Mutating a minibinder against a thioredoxin-like protein

A tryptophan on one of the target's helices is this site's most distinctive residue, with phenylalanines and lysines nearby. The target is a thioredoxin-like fold domain-containing protein from a marine sediment metagenome.

Target sequence: MKPNKVSITIISIPDCPPCDKLKIIIDDLLANNKFLKKYVTEVSIKRFSKKHNEFPVFQIYNNETGNLVYEVIGCYGQATVFWKLIKWIMPNGK

Starting binder, 92 residues: NEEEEEEEDEEIIELYVEVLTFMFSLMEYLKENKDDEEKKEELKKDEEHLKEMIEFIREKRSPRIIKKIIEYLIKNNDELQEKIIELLIEIL

Folding the sequences together gives this model.
């Protein structure tokens, strides 16, 4: 029943408008949503030097376990970001 | 144990209010952008998520929690409070 604290990682590259858009979406959600701000404790941007074909990569980690619980490639709309965060913050989520 | 139950209620109330508020904003966004062909696939995913949010509200509706959600909305004097309360009623 108790919500999980989570961390967001954005894997990004230079000159990446969709990476910038994803960061803005996340910042806006956290600025406008007290519940998300309470349970999303970290937002990290990592520059990736390994070969990846597509960016950004949006990742959610569970803070207690340290496990990656969600990963998607690309920039989706704020409803997708919002709802995935809610899902992984609430362990009994439906 | 009433004190623990009230703390859990506050977190649940905050969650429901945030989901309802986001749903209202999402519904307005969908109306504003319904004819934008460049966003067509994004909007389709947004509509699917809206349906999931509706089901989330419907599945966890207890009279006690619904009453507290309404009291929270009225107490905070949000400019959108009447519209969000109307949305909640339509969902139920």
């Amino acid at each position: 029943m108790k919500p999980n604290k989570v961390s967001i990682t954005i894997i990004s590259i230079p000159d990446c408008p969709p990476c910038d858009k994803l960061k803005i979406i996340i910042d806006d959600l956290l600025a406008n949503n007290k519940f998300l701000k309470k349970y999303v404790t970290e937002v990290s941007i990592k520059r990736f030097s390994k070969k990846h074909n597509e960016f950004p990569v949006f990742q959610i980690y569970n803070n207690e376990t340290g496990n990656l619980v969600y990963e998607v490639i690309g920039c989706y709309g704020q409803a997708t970001v919002f709802w995935k965060l809610i899902k992984w913050i609430m362990p009994n989520g439906k | 144990n009433e004190e623990e139950e009230e703390e859990e209620d506050e977190e649940i109330i905050e969650l429901y209010v945030e989901v309802l508020t986001f749903m209202f904003s999402l519904m307005e966004y969908l109306k504003e952008n319904k004819d934008d062909e460049e966003k067509k696939e994004e909007l389709k995913k947004d509509e699917e998520h809206l349906k999931e949010m509706i089901e989330f509200i419907r599945e966890k509706r207890s009279p006690r929690i619904i009453k507290k959600i309404i009291e929270y909305l009225i107490k905070n004097n949000d400019e959108l409070q009447e519209k969000i309360i109307e949305l909640l009623i339509e969902i139920l």

Every structure and binding verdict here comes from computation, with no experiment behind it. Mutations are always in the binder, and the residues they touch belong to the target. Each variant is compared with the parent, the best design so far.

What happens with L15M, K45Q and K68R together? L15, on helix 1, rests against target F35, I86 and M90. K45, on helix 2, grazes Y76, and K68, on helix 3, has no steady partner.

Result: The predicted effect is positive, and this becomes the parent. M15 keeps F35 and M90, while binder E18 gains hydrogen bonds to the backbone of target K34 and F35. Flexible methionine may suit this hydrophobic patch, but no mutation can be credited separately.

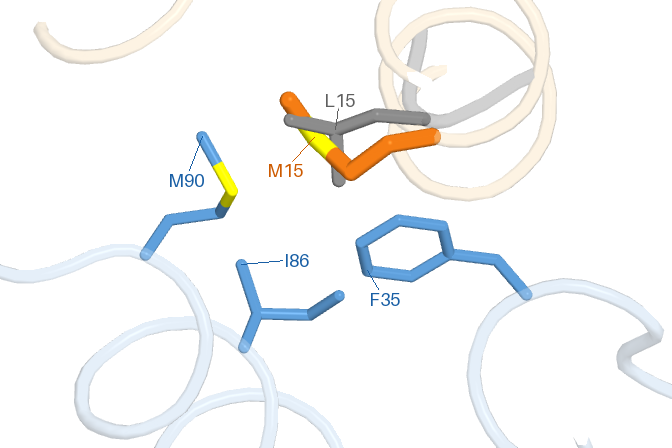
L15M beside target F35, I86 and M90, with the old side chain gray, the new one orange and target residues blue. In every panel, a dashed line is a polar contact in that particular model; the discussion ignores those that don't recur across predictions.

What does F22E do? The F22 ring, on helix 1, lies against target Q78, A79 and F82.

Result: The predicted effect is strongly negative, and no reliable pose emerges. Glutamate probably fits poorly because it puts a charge on a largely nonpolar surface.

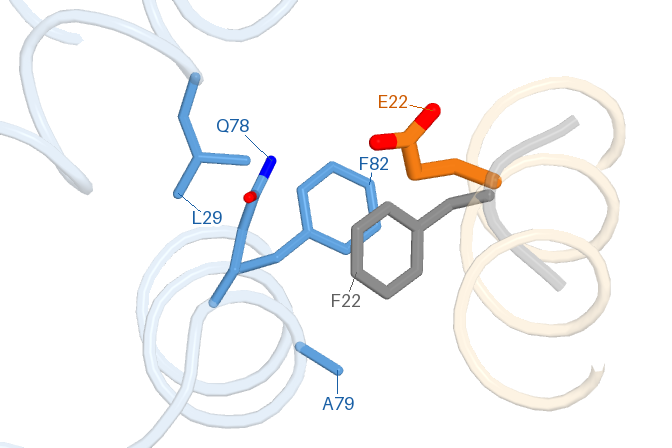
F22E with target L29, Q78, A79 and F82.

How does M15R fare? M15 sits against target F35 and M90.

Result: The predicted effect is sharply negative, leaving the binder's placement uncertain. Arginine is long and flexible too, but its charged tip likely clashes with the character of these hydrophobic neighbors.

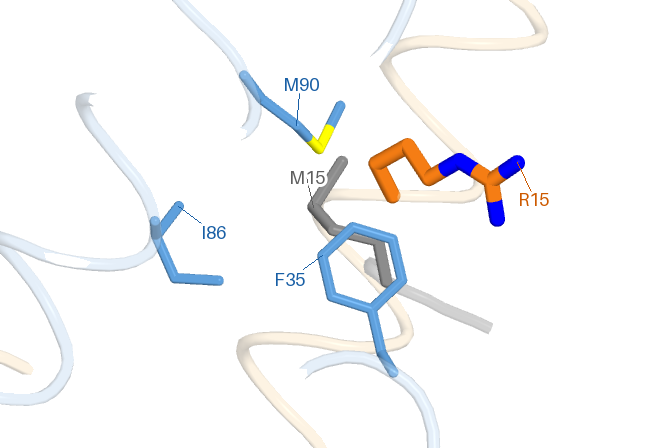
M15R with target F35, I86 and M90.

What about E14V, F22L and D46E? E14 has no steady contact, F22 meets target Q78, A79 and F82, and D46 brushes A79.

Result: No trustworthy pose is found, and the predicted effect is very negative. Leucine may be too small to replace the ring, though the other mutations could contribute.

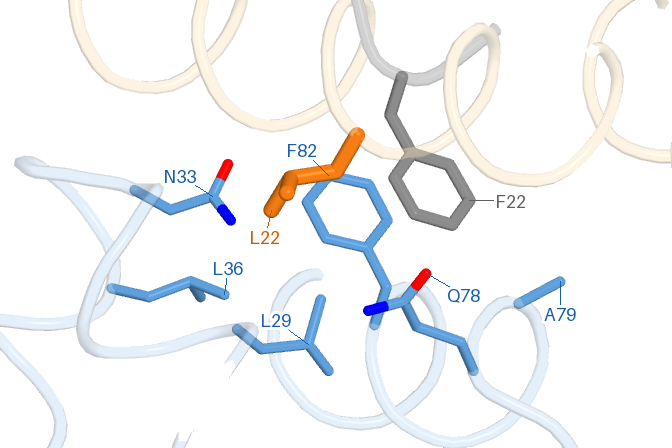
F22L laid onto the earlier pose, near target L29, Q78, A79 and F82.

What follows from E8P, E18Y and F22E? E8 forms a salt bridge with target K2, E18 touches N33 and F35 and bonds to the K34 and F35 backbone, and F22 rests on Q78, A79 and F82.

Result: The predicted effect is heavily negative, with no dependable pose. F22E could account for this alone, so the proline and tyrosine cannot be judged.

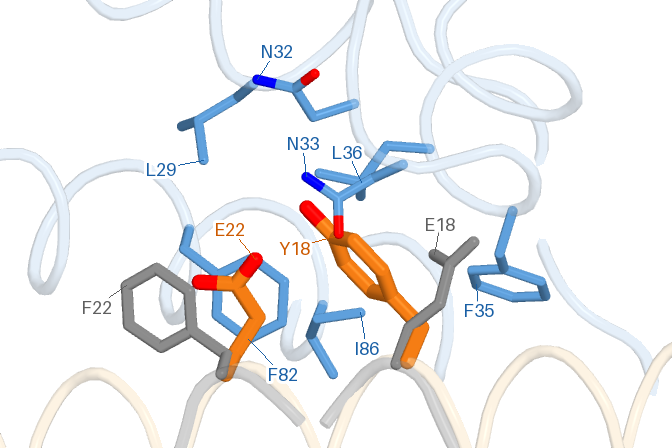
E18Y and F22E laid onto the earlier pose, near target L29, N33, F35 and F82.

How do E7N, F22Q and H49D combine? E7 has no lasting partner, and F22 covers target Q78, A79 and F82. H49, on helix 2, touches A79, T80 and W83 and hydrogen-bonds to T80.

Result: The predicted effect is neutral, so the parent stays. Q22 retains only F82, while D49 touches T80 and W83 and keeps a hydrogen bond to T80. A gain may be masking a loss.

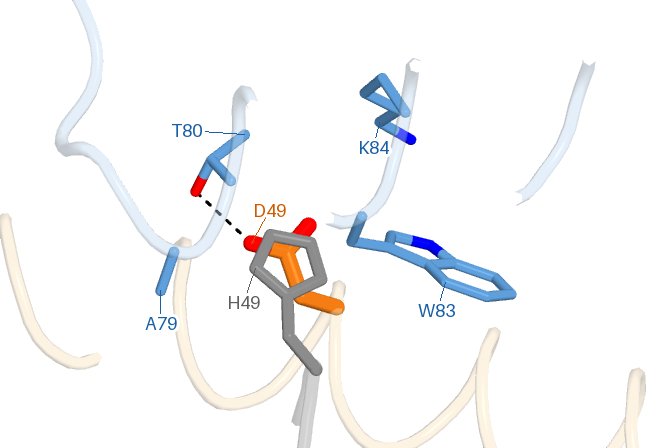
H49D with target A79, T80, W83 and K84.

What comes of I12T, V19T and F22Q? I12 skims target M1 and M90, V19 touches F82 and I86, and F22 meets Q78, A79 and F82.

Result: A large negative effect is predicted, and the pose is unresolved. All three mutations make hydrophobic positions polar, which plausibly weakens the packing of helix 1.

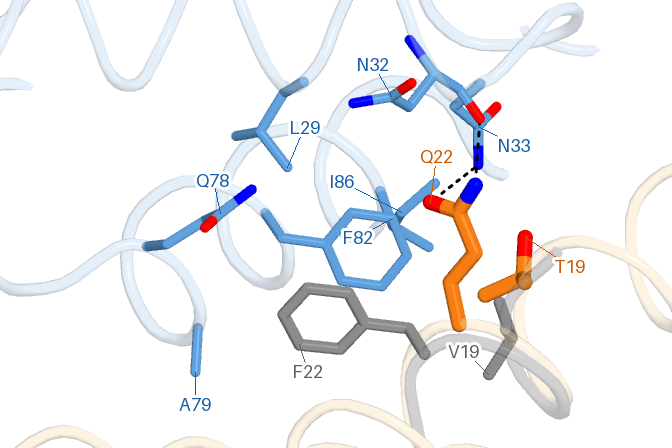
F22Q and V19T near target Q78, A79, F82 and I86.

What does F22Q do alone? It replaces the ring lying on target Q78, A79 and F82.

Result: The predicted effect is strongly negative, without a credible pose. Even an uncharged polar residue seems a poor substitute, suggesting that E7N or H49D compensated in the earlier combination.

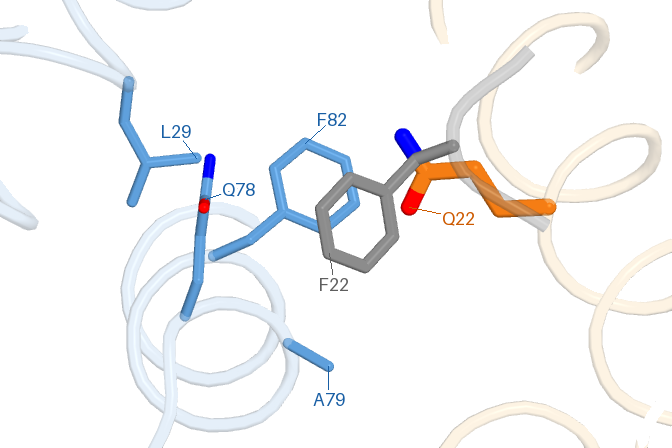
F22Q with target L29, Q78, A79 and F82.

What happens with I12F, E18K and F56M? I12 grazes target M1 and M90, E18 bonds to the K34 and F35 backbone, and F56, on helix 2, leans on W83.

Result: The model finds no convincing placement, and the predicted effect is very negative. Lysine cannot accept backbone hydrogen bonds as glutamate does, a possible cause that this variant does not isolate.

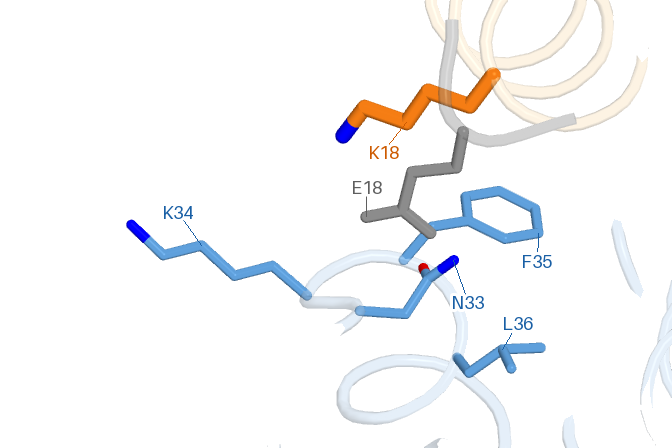
E18K with target N33, K34, F35 and L36.

How does H49D fare by itself? H49 touches target A79, T80 and W83, with a hydrogen bond to T80.

Result: Here the predicted effect is positive, giving a new parent. D49 loses W83 but hydrogen-bonds to both the side chain and backbone of T80. Aspartate often caps the exposed amides near the start of a helix, and may do so here.

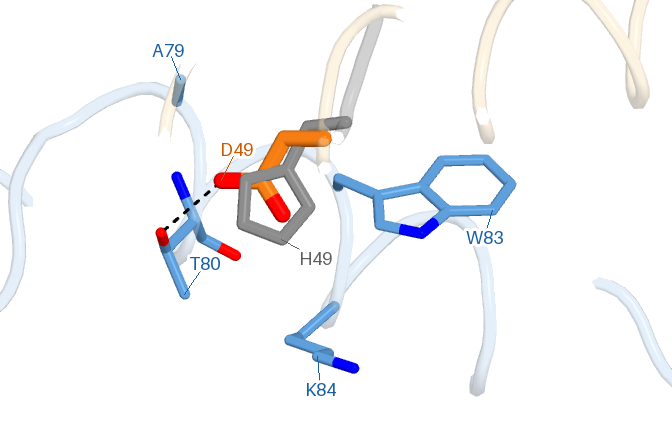
H49D with target A79, T80, W83 and K84.

What about E14L, M15R and F56W? E14 lightly touches target K34, M15 lies on F35, I86 and M90, and F56 contacts W83, I86 and M90.

Result: The predicted effect is steeply negative, and no reliable pose appears. M15R did the same alone, so little can be said about the other two.

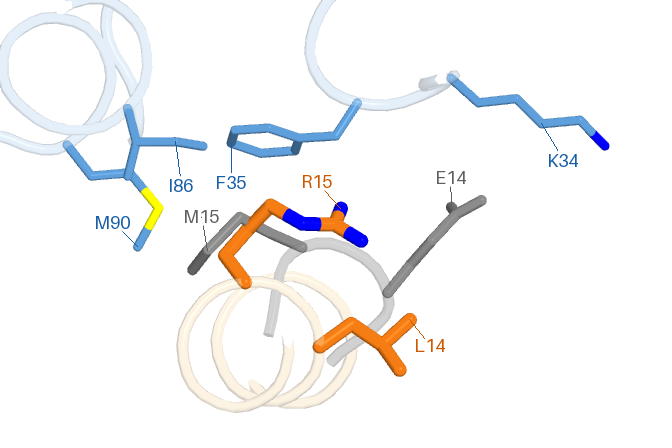
M15R and E14L with target K34, F35, I86 and M90.

What does F22E do with D49 in the parent? F22 still rests on target Q78, A79 and F82.

Result: The predicted effect is negative. The pose shifts, E22 keeps only F82, and binder E18 loses its bonds to the target backbone. D49 may cushion the loss of the ring.

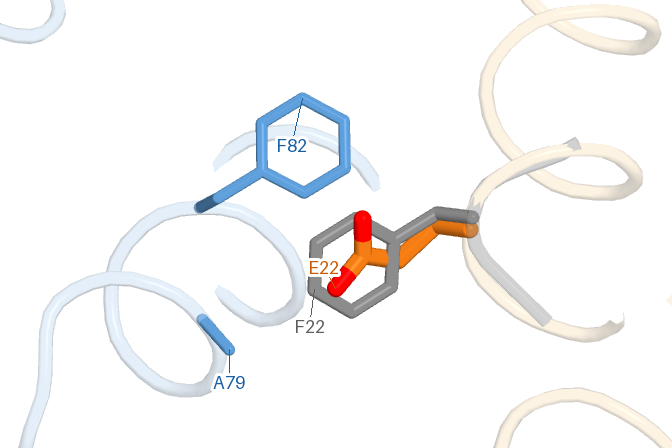
F22E near target A79 and F82, with the old binder laid onto the new pose.

How does E11D fare? E11, on helix 1, touches target F35, K38 and Y39, forming a salt bridge with K38 and a hydrogen bond with Y39.

Result: A positive effect is predicted, and the variant becomes the parent. D11 keeps all these interactions, so the contacts do not explain the gain. The shorter side chain may lose less freedom on binding.

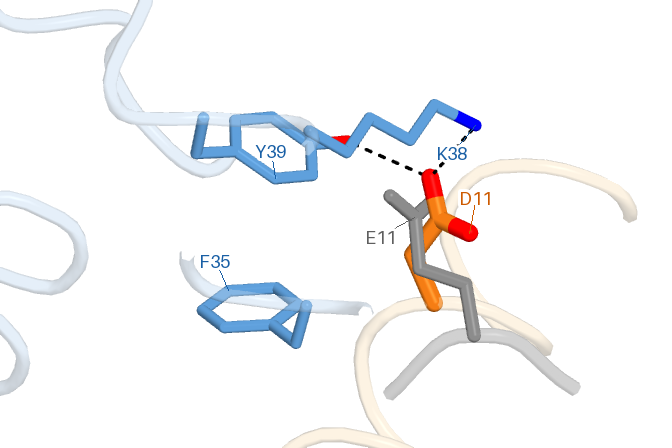
E11D with target F35, K38 and Y39.

What comes of N76E? Binder N76, on helix 3, has no steady contact with the target.

Result: The predicted effect is neutral, and the mutation is not kept. E76 finds no partner either, probably because it lies away from the interface.

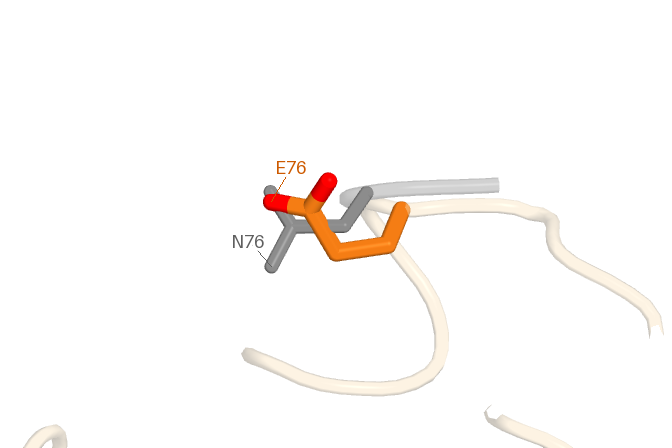
N76E, with no target residue close enough to draw.

How do E14R, V19A and F22M combine? E14 forms a salt bridge with target K34, V19 touches F82 and I86, and F22 meets Q78, A79 and F82.

Result: The predicted effect is strongly negative. R14 brings positive charge close to K34, A19 has no steady contact, and M22 touches A79, F82 and W83. Repulsion and lost packing may both contribute.

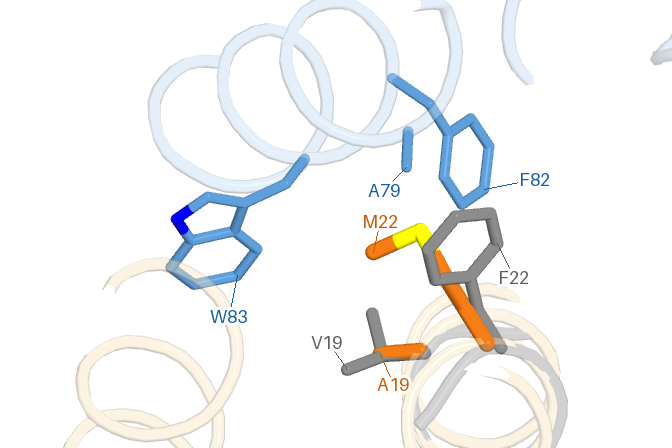
F22M and V19A near target A79, F82 and W83, with the old binder laid onto the new pose.

What does F22E do when the parent also carries D11? The ring's partners remain target Q78, A79 and F82.

Result: Once more the predicted effect is negative. E22 reaches A79 and F82 but loses Q78, and binder D49 loses A79. A carboxylate apparently cannot match the ring's broad nonpolar face.

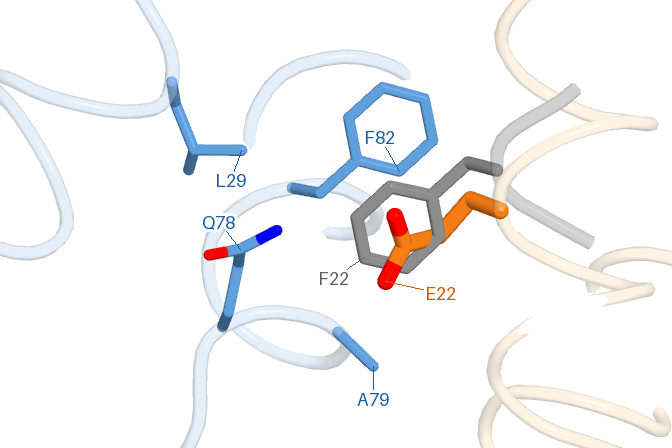
F22E with target L29, Q78, A79 and F82.

What happens with V19I? V19, on helix 1, sits against target F82 and I86.

Result: The predicted effect is about neutral, and the parent stays. I19 trades F82 for W83 and keeps I86, while binder E18 loses its bonds to the target backbone. The extra bulk seems tolerated without net benefit.

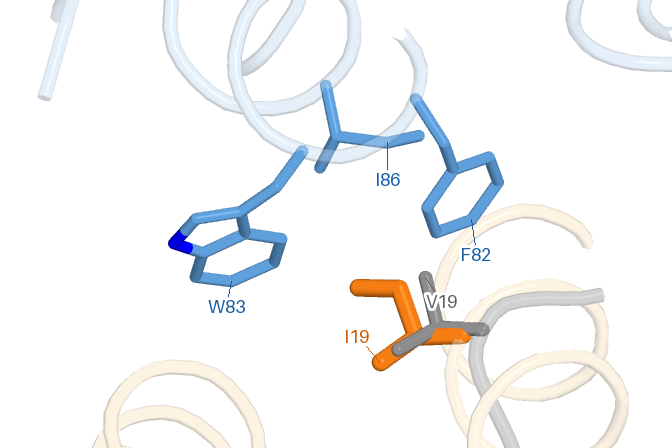
V19I with target F82, W83 and I86.

The best design carries E11D, L15M, K45Q, H49D and K68R. It is predicted to bind far better than the start, with a confidently modelled interface.

Final sequence: NEEEEEEEDEDIIEMYVEVLTFMFSLMEYLKENKDDEEKKEELKQDEEDLKEMIEFIREKRSPRIIKRIIEYLIKNNDELQEKIIELLIEIL

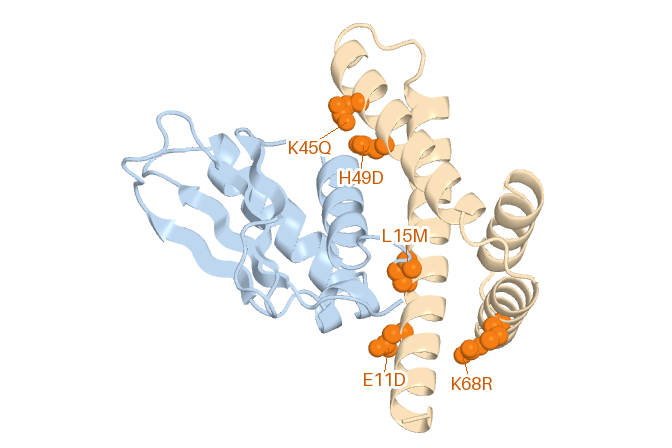
The final complex, with the target pale blue, the binder pale orange and the mutated side chains as orange spheres.

The predictions favor a hydrophobic center. Binder position 22 does best as phenylalanine against target Q78, A79 and F82. Position 15 suits methionine against F35, I86 and M90, and position 19 accepts valine or isoleucine beside I86. Binder E52, M53 and F56 surround target W83, though none is tested alone.

At the edges, the predictions favor acidic side chains: aspartate at binder position 49 for target T80, and at position 11 for K38 and Y39. The best design also keeps E14 paired with target K34, and E18 bonded to the K34 and F35 backbone. Avoid glutamate or glutamine at position 22 and arginine at 15. Positive charge at 14 or 18 and alanine or threonine at 19 also look unfavorable, but that evidence comes only from combined mutations.